# Side-chain swaps in a nanobody against a CHAD domain protein

The target was a CHAD domain-containing protein from Bacillales: MENLTAEEKQQSVEAFKSIIRKSEKALSHMKTDAPQTRLLEKRMKAARIGAETLLARWEGRELDVCKTDLIEAKKELASLLLTLPSFLKRSKEGSGQRTYIMRRIEAIKVAVFYLDDLIEKIE

The starting binder was a nanobody: QVQLQESGGGSVQAGGSLTLSCAASGYNKGVELDGWFRQAPGKENEGVAAIIISVGFITYADSVKGRFTISRDNAKDTVYLRMNSLKPEDTAIYYCASLVSRRKNGILDLYWGQGTQVTVSS

Modelled complex:
């Protein structure tokens, strides 16, 4: 975990930014009260917290997120570790889609690791 | 390079228990995550449980939480899934998967086992 290169760190933050950008684009076309809108907002919030957690760890930034939101973000991100590998089972080896999915898995794994450590230290 | 072999599947009545094992062999330095996935007939592959090796972080699908336990024996390179209080809806082929970091370049590879059948009858 802690032996990531600067490039790997940047790729992890960019993976979360990509999730956020795609979520914002999709939300701009959706109704405010729909169930799928609330689900996507939850994922976007978790991705934002994931990115902020990485930046706090690697750049010393202050993380202003309450314990409840950290726990929810960890739960949402952890669910992707149960979902994304199934897409790799069906993806073509060497494809851009495979690389894209693998970068997301790596970023999420690192973020969940730091979130878990952070939550444990907060009483 | 990494080979995964599941074992421990079989038939059991509802309410019963089974423990699945997944033994890793071959060149498997850098294992970062082990997971169990399942596929019922006519359904999509779904994640059941995963463990991040370096810190022991564990996550479960909501449908199995409280009934299934994932664990790992690092000395044997073997991951387990203890399944208690089994239900007919747990009937599926169970696959283990390992996410392995390549040494120098940090590239991740995902390996899958061949699967083991679990059948839960009422």
């Amino acid at each position: 975990m802690e032996n990531l290169t600067a490039e790997e760190k940047q790729q992890s933050v960019e993976a979360f930014k990509s999730i956020i950008r795609k979520s914002e684009k999709a939300l701009s076309h959706m109704k405010t009260d729909a169930p799928q809108t609330r689900l996507l907002e939850k994922r976007m919030k978790a991705a934002r917290i994931g990115a902020e957690t990485l930046l706090a760890r690697w750049e010393g930034r202050e993380l202003d997120v309450c314990k409840t939101d950290l726990i929810e973000a960890k739960k949402e991100l952890a669910s992707l570790l149960l979902t994304l590998p199934s897409f790799l089972k069906r993806s073509k080896e060497g494809s851009g889609q495979r690389t894209y999915i693998m970068r997301r898995i790596e970023a999420i794994k690192v973020a969940v690791f730091y979130l878990d450590d952070l939550i444990e230290k907060i009483e | 390079q990494v080979q995964l072999q599941e074992s421990g599947g079989g038939s059991v009545q509802a309410g019963g228990s089974l423990t699945l094992s997944c033994a890793a062999s071959g060149y498997n330095k850098g294992v970062e995550l082990d997971g169990w996935f399942r596929q019922a007939p006519g359904k999509e592959n779904e994640g059941v449980a995963a463990i991040i090796i370096s810190v022991g972080f564990i996550t479960y699908a909501d449908s199995v939480k409280g009934r299934f336990t994932i664990s790992r024996d690092n000395a044997k390179d073997t991951v387990y899934l203890r399944m208690n209080s089994l239900k007919p809806e747990d009937t599926a082929i169970y696959y283990c998967a390992s996410l392995v970091s390549r040494r120098k370049n940090g590239i991740l590879d995902l390996y899958w086992g061949q699967g083991t059948q679990v059948t839960v009858s009422s």

The site was mostly helical. One stretch of the target offered nonpolar A78, L81, L82, P85 and L88. Another mixed nonpolar M102, I105, V112 and F113 with charged R98, E106, K109 and D116. The nanobody met this surface with its framework and all three CDR loops.

All structures and outcomes here are a model's predictions, plausible but never measured. Numbering runs sequentially along each chain, without an antibody scheme. Each candidate was made from the template, meaning the best design so far.

## CDR2 around positions 57 and 59

Relative to the template, F57R/N105K made the predicted interaction far weaker. The binder's F57 had rested against target K74, A78, V112 and D116, while N105 in CDR3 only grazed target E8. The candidate could not be placed reliably. Trading a ring for a positive charge near target K74 may have hurt, but neither swap was tested alone.

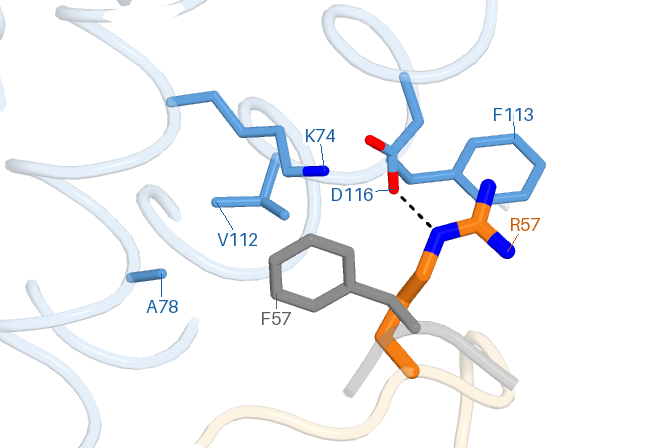
F57R beside target K74, A78, V112, F113 and D116, with the old side chain gray, the new one orange and target residues blue. The close-ups each come from a single predicted structure, whose polar contacts are dashed; the text counts only contacts that most of the models share.

The S54I variant was predicted to bind about as well as the template. Serine had brushed target M1, and isoleucine found no lasting partner, so the added bulk apparently bought nothing. The swap was not kept.

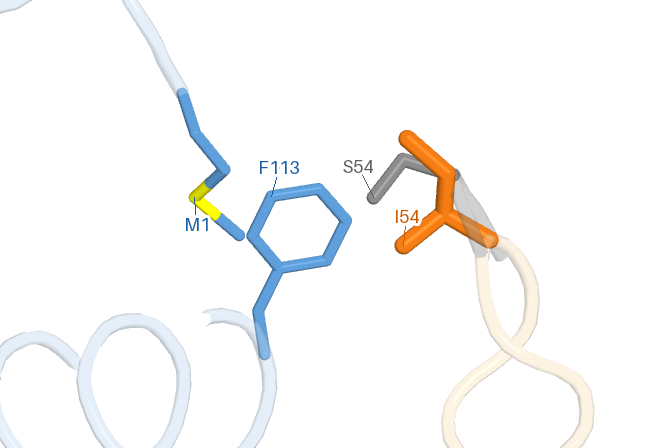
S54I near target M1 and F113.

F57L/T59Y/L108R was classed as affinity-reducing in the prediction. Of the ring's former partners, L57 kept only target D116, and Y59 held target A78 but lost L82. In CDR3, R108 gave up target M102 and formed salt bridges with E8 and E106, though close to the like charge of K109. The lost nonpolar packing may have outweighed the new bridges.

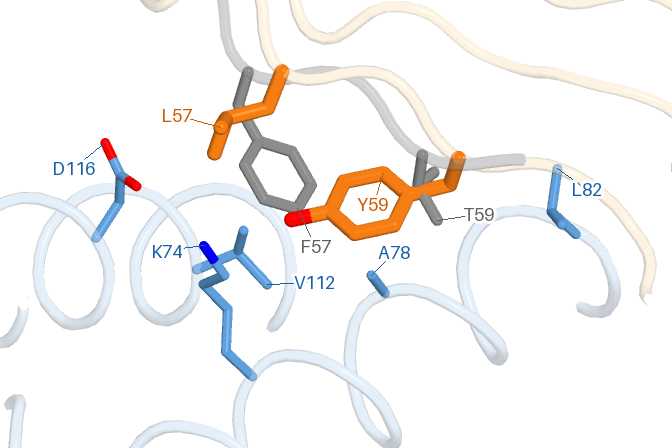
F57L and T59Y beside target K74, A78, L82, V112 and D116.

With V55L/T59E/D109W, recognition of the target was expected to deteriorate sharply. In the template, V55 touched target F113, T59 lay against A78 and L82, and D109 hardly reached M102. No trustworthy arrangement emerged for the candidate. A carboxylate facing two nonpolar residues makes T59E a suspect, without clearing the others.

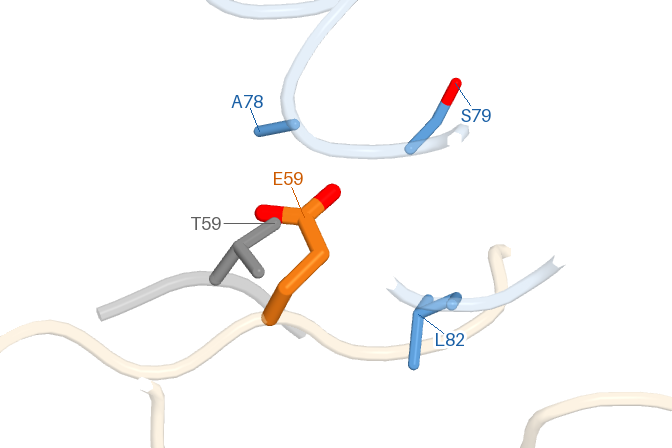
T59E beside target A78, S79 and L82.

Next to the template, I52V/F57Y/T59Q was predicted to bind far worse. It shortened the binder's I52, which had leaned on target K109, and altered both side chains lying over target A78. With no dependable structure, the loss could not be traced to one swap. The starting design remained the template.

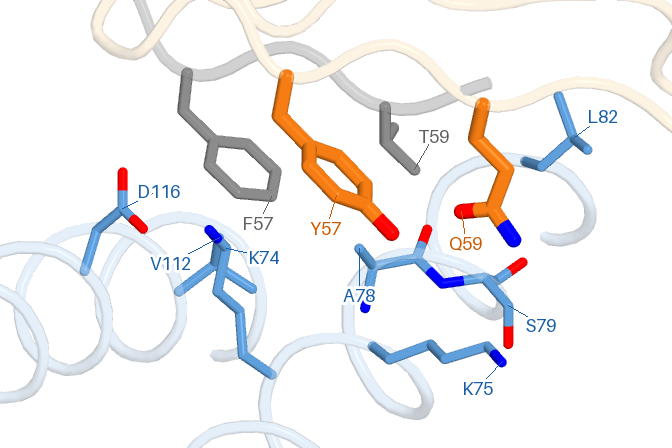
F57Y and T59Q among target K74, A78, L82, V112 and D116.

## Position 54 and the target's F113 patch

S54F/I107L strengthened the modelled interaction and became the template. Where serine had made almost no contact, F54 lay against target K109, V112 and F113. Position 107 went from no steady partner to a glancing touch on target E106, so the ring is the likelier contributor, although it was not isolated. Elsewhere, the binder's I52 moved from target K109 to A78, and framework F37 and G47 lost their contacts with target L82.

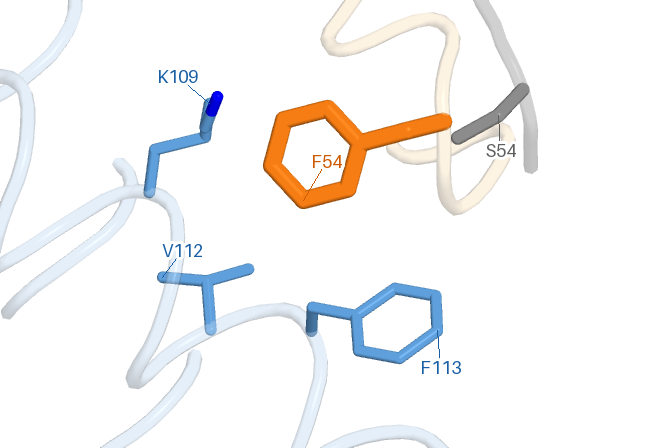
S54F beside target K109, V112 and F113, with the old binder laid onto the new pose.

The E32D/F54D/N105R variant bound worse, according to the model. D32 preserved the salt bridge to target K109 but sat near the like charge of E106. D54 lost all the ring's contacts, and R105 lost asparagine's faint ones near the target's N-terminus. The binder shifted and regained its earlier contacts with target L82. Aspartate was plausibly a poor substitute on a patch suited to nonpolar packing, and the template stayed.

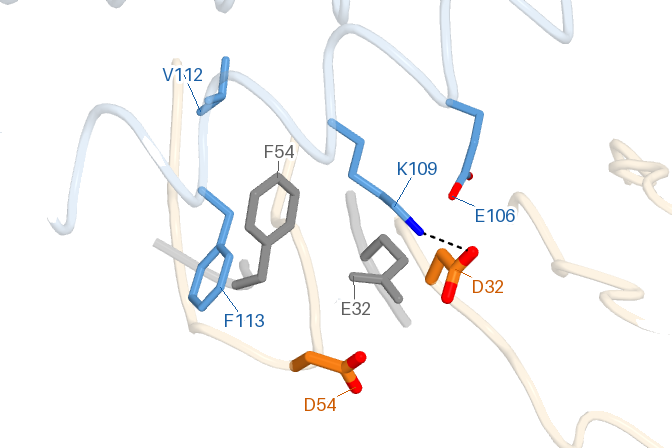
E32D and F54D beside target E106, K109, V112 and F113.

## CDR3 and its neighbours

V55I/L108F/L110D was computed to be affinity-enhancing, and all three swaps were carried forward. L108 had contacted target M102 and E106, whereas F108 reached the wholly nonpolar group of L88, M102 and I105. D110 kept leucine's contact with target L88 and added a salt bridge to R98. I55 stayed on target F113 but lost D116. Both CDR3 swaps looked chemically well matched, though their shares of the gain are unknown.

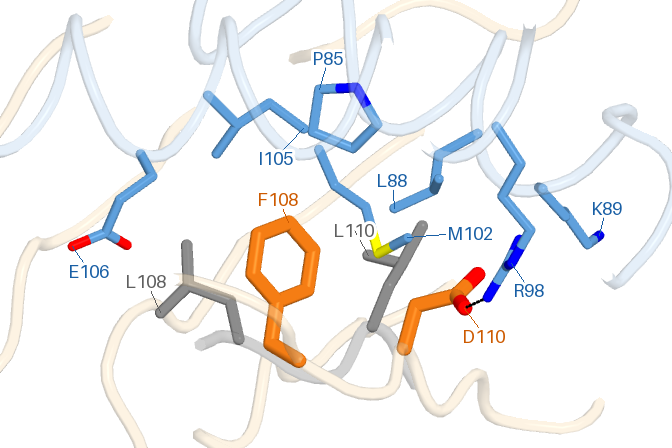
L108F and L110D among target L88, R98, M102, I105 and E106.

With L33R/R102E/K104G, predicted recognition deteriorated severely, and the model found no convincing placement. The binder's L33, in CDR1, had sat against target L81, while its R102 and K104 had little or no contact. Putting a charge into that leucine pairing is one likely cause, though the other swaps also made CDR3 considerably less positive.

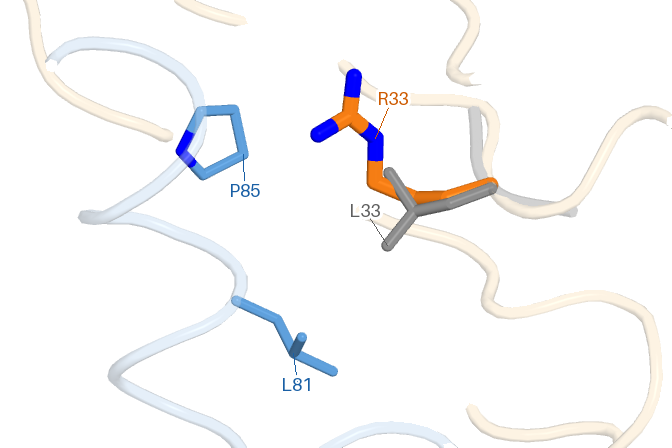
L33R near target L81 and P85, with the variant laid onto the earlier design's pose.

Compared with the template, T59I/G106D/D110G was modelled to bind worse. I59 retained target L82 and added A78, but D106 lost glycine's light contacts with target E8, M102 and E106. G110 surrendered both target L88 and the salt bridge to R98. The CDR3 losses seem to have outweighed any extra packing.

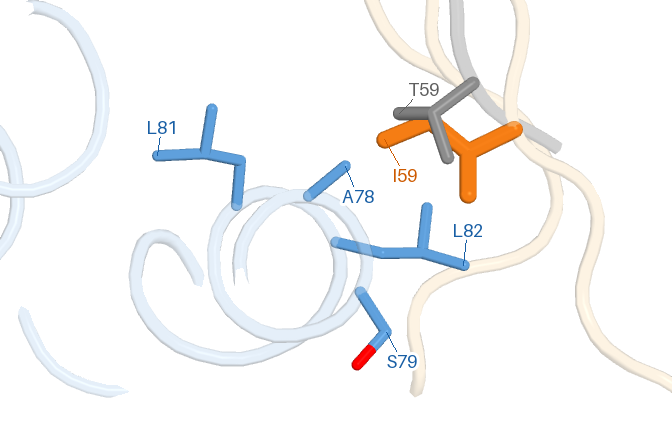
T59I beside target A78, S79, L81 and L82.

L99I left the predicted interaction neither clearly stronger nor weaker. Leucine had skimmed target I105, and isoleucine settled against P85 instead. Meanwhile the binder's F108 exchanged target L88 for E106. It looked like an even trade, and L99 stayed.

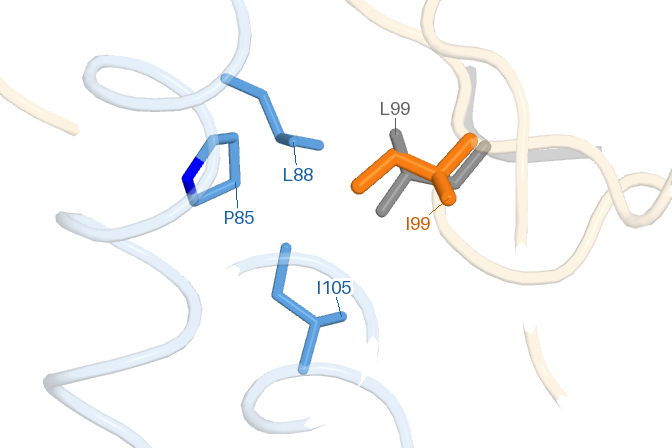
L99I near target P85, L88 and I105.

## The loops facing target A78 and L81

The L33G/F57I/L99S variant was expected to bind far worse. It removed the side chain touching target L81, replaced the ring covering K74, A78 and V112, and put a small polar residue near I105. No reliable complex was available to inspect, but stripping nonpolar surface from all three loops is a reasonable explanation.

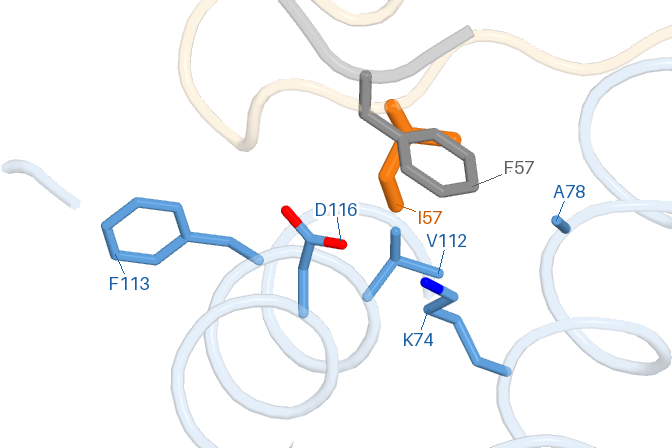
F57I beside target K74, A78, V112, F113 and D116, with the variant laid onto the earlier design's pose.

F57Y alone came out as affinity-enhancing in the model and entered the template. Tyrosine kept target K74 and A78 while letting go of V112. Its CDR2 neighbours gained contacts: I52 with target A78, F54 with K109, and I55 with V112. The hydroxyl had no evident hydrogen-bond partner, so the benefit may have come from the loop settling differently. The same swap had fared badly alongside I52V and T59Q, which suggests that those companions, or the older template, were responsible.

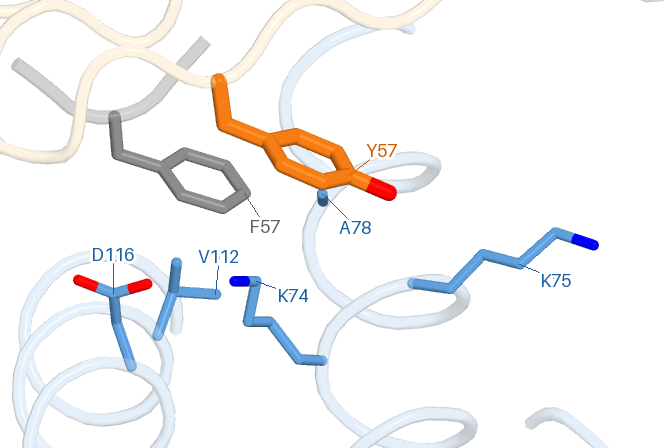
F57Y beside target K74, K75, A78, V112 and D116.

With L33W/L107Q, recognition was predicted to fall steeply. W33 donated a hydrogen bond to the backbone of target L81 and leaned on P85, but leucine's packing against L81 was gone. Q107 lost faint contacts with target M102 and E106. In the framework, E44 lost its salt bridge to target R90, and N45 lost a hydrogen bond to S86. The bulky indole may have nudged the framework out of position.

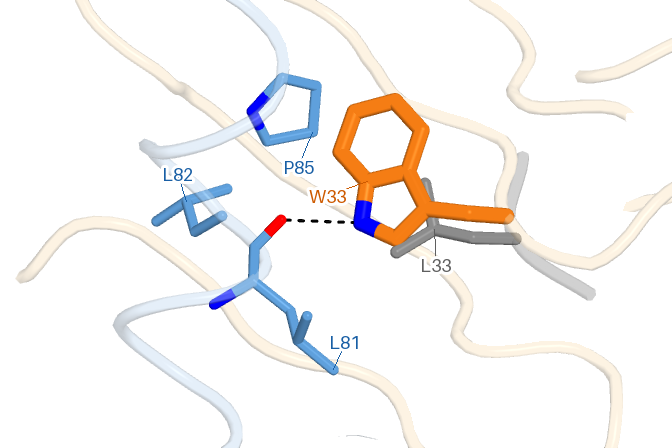
L33W beside target L81, L82 and P85.

## The edge near the target's N-terminus

Next to the template, E32D/F54M/G106R had weaker computed binding and was not kept. D32 retained glutamate's contacts, while M54 held target M1 and F113 but lost K109. R106 touched target L4 and E8 and formed a salt bridge with E106, at the expense of glycine's backbone hydrogen bond to E8. The bridge from binder E44 to target R90 also disappeared. The new contacts apparently did not repay these losses.

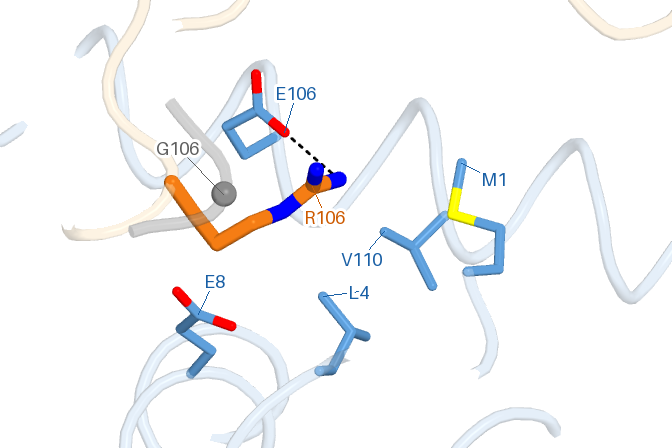
G106R among target M1, L4, E8, E106 and V110.

## What this target wants from a binder

The best design carried S54F/V55I/F57Y/I107L/L108F/L110D. Its interface was modelled with confidence, and it was predicted to bind far better than the start.

Its sequence was: QVQLQESGGGSVQAGGSLTLSCAASGYNKGVELDGWFRQAPGKENEGVAAIIIFIGYITYADSVKGRFTISRDNAKDTVYLRMNSLKPEDTAIYYCASLVSRRKNGLFDDYWGQGTQVTVSS

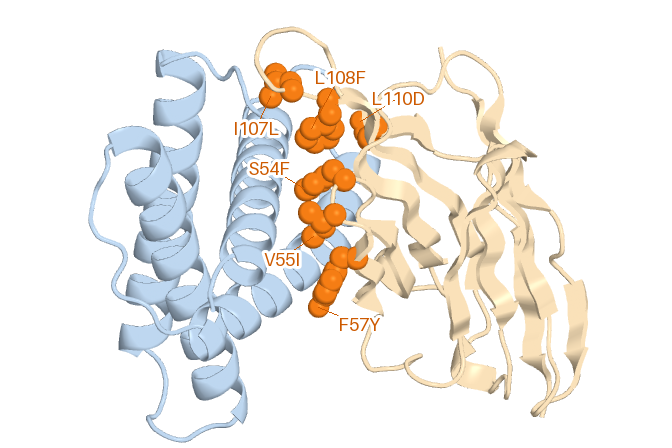
The whole final complex, with the target pale blue, the binder pale orange and the side chains that differ from the start as orange spheres.

The predictions favored aromatic rings in CDR2: phenylalanine at 54 against target K109 and F113, and tyrosine at 57 against K74 and A78, supported by nonpolar I52 and I55. In CDR3, they favored a combination of phenylalanine at 108, on target L88, M102 and I105, and aspartate at 110, paired with R98.

The best design also retained L33 on target L81, T59 on L82, E32 opposite K109 and G106 beside E8. Its framework took part too, with F37 and W112 on target P85, N45 on S86 and E44 paired with R90, although these positions were never varied.

Predicted binding fell in every candidate that replaced binder L33 or T59, removed the ring at 54 or 57, or put a charge at 106. Those swaps always came with others, so they are cautions rather than individual verdicts. Overall, the predictions favored covering the target's nonpolar patches and adding salt bridges where the existing packing could be preserved.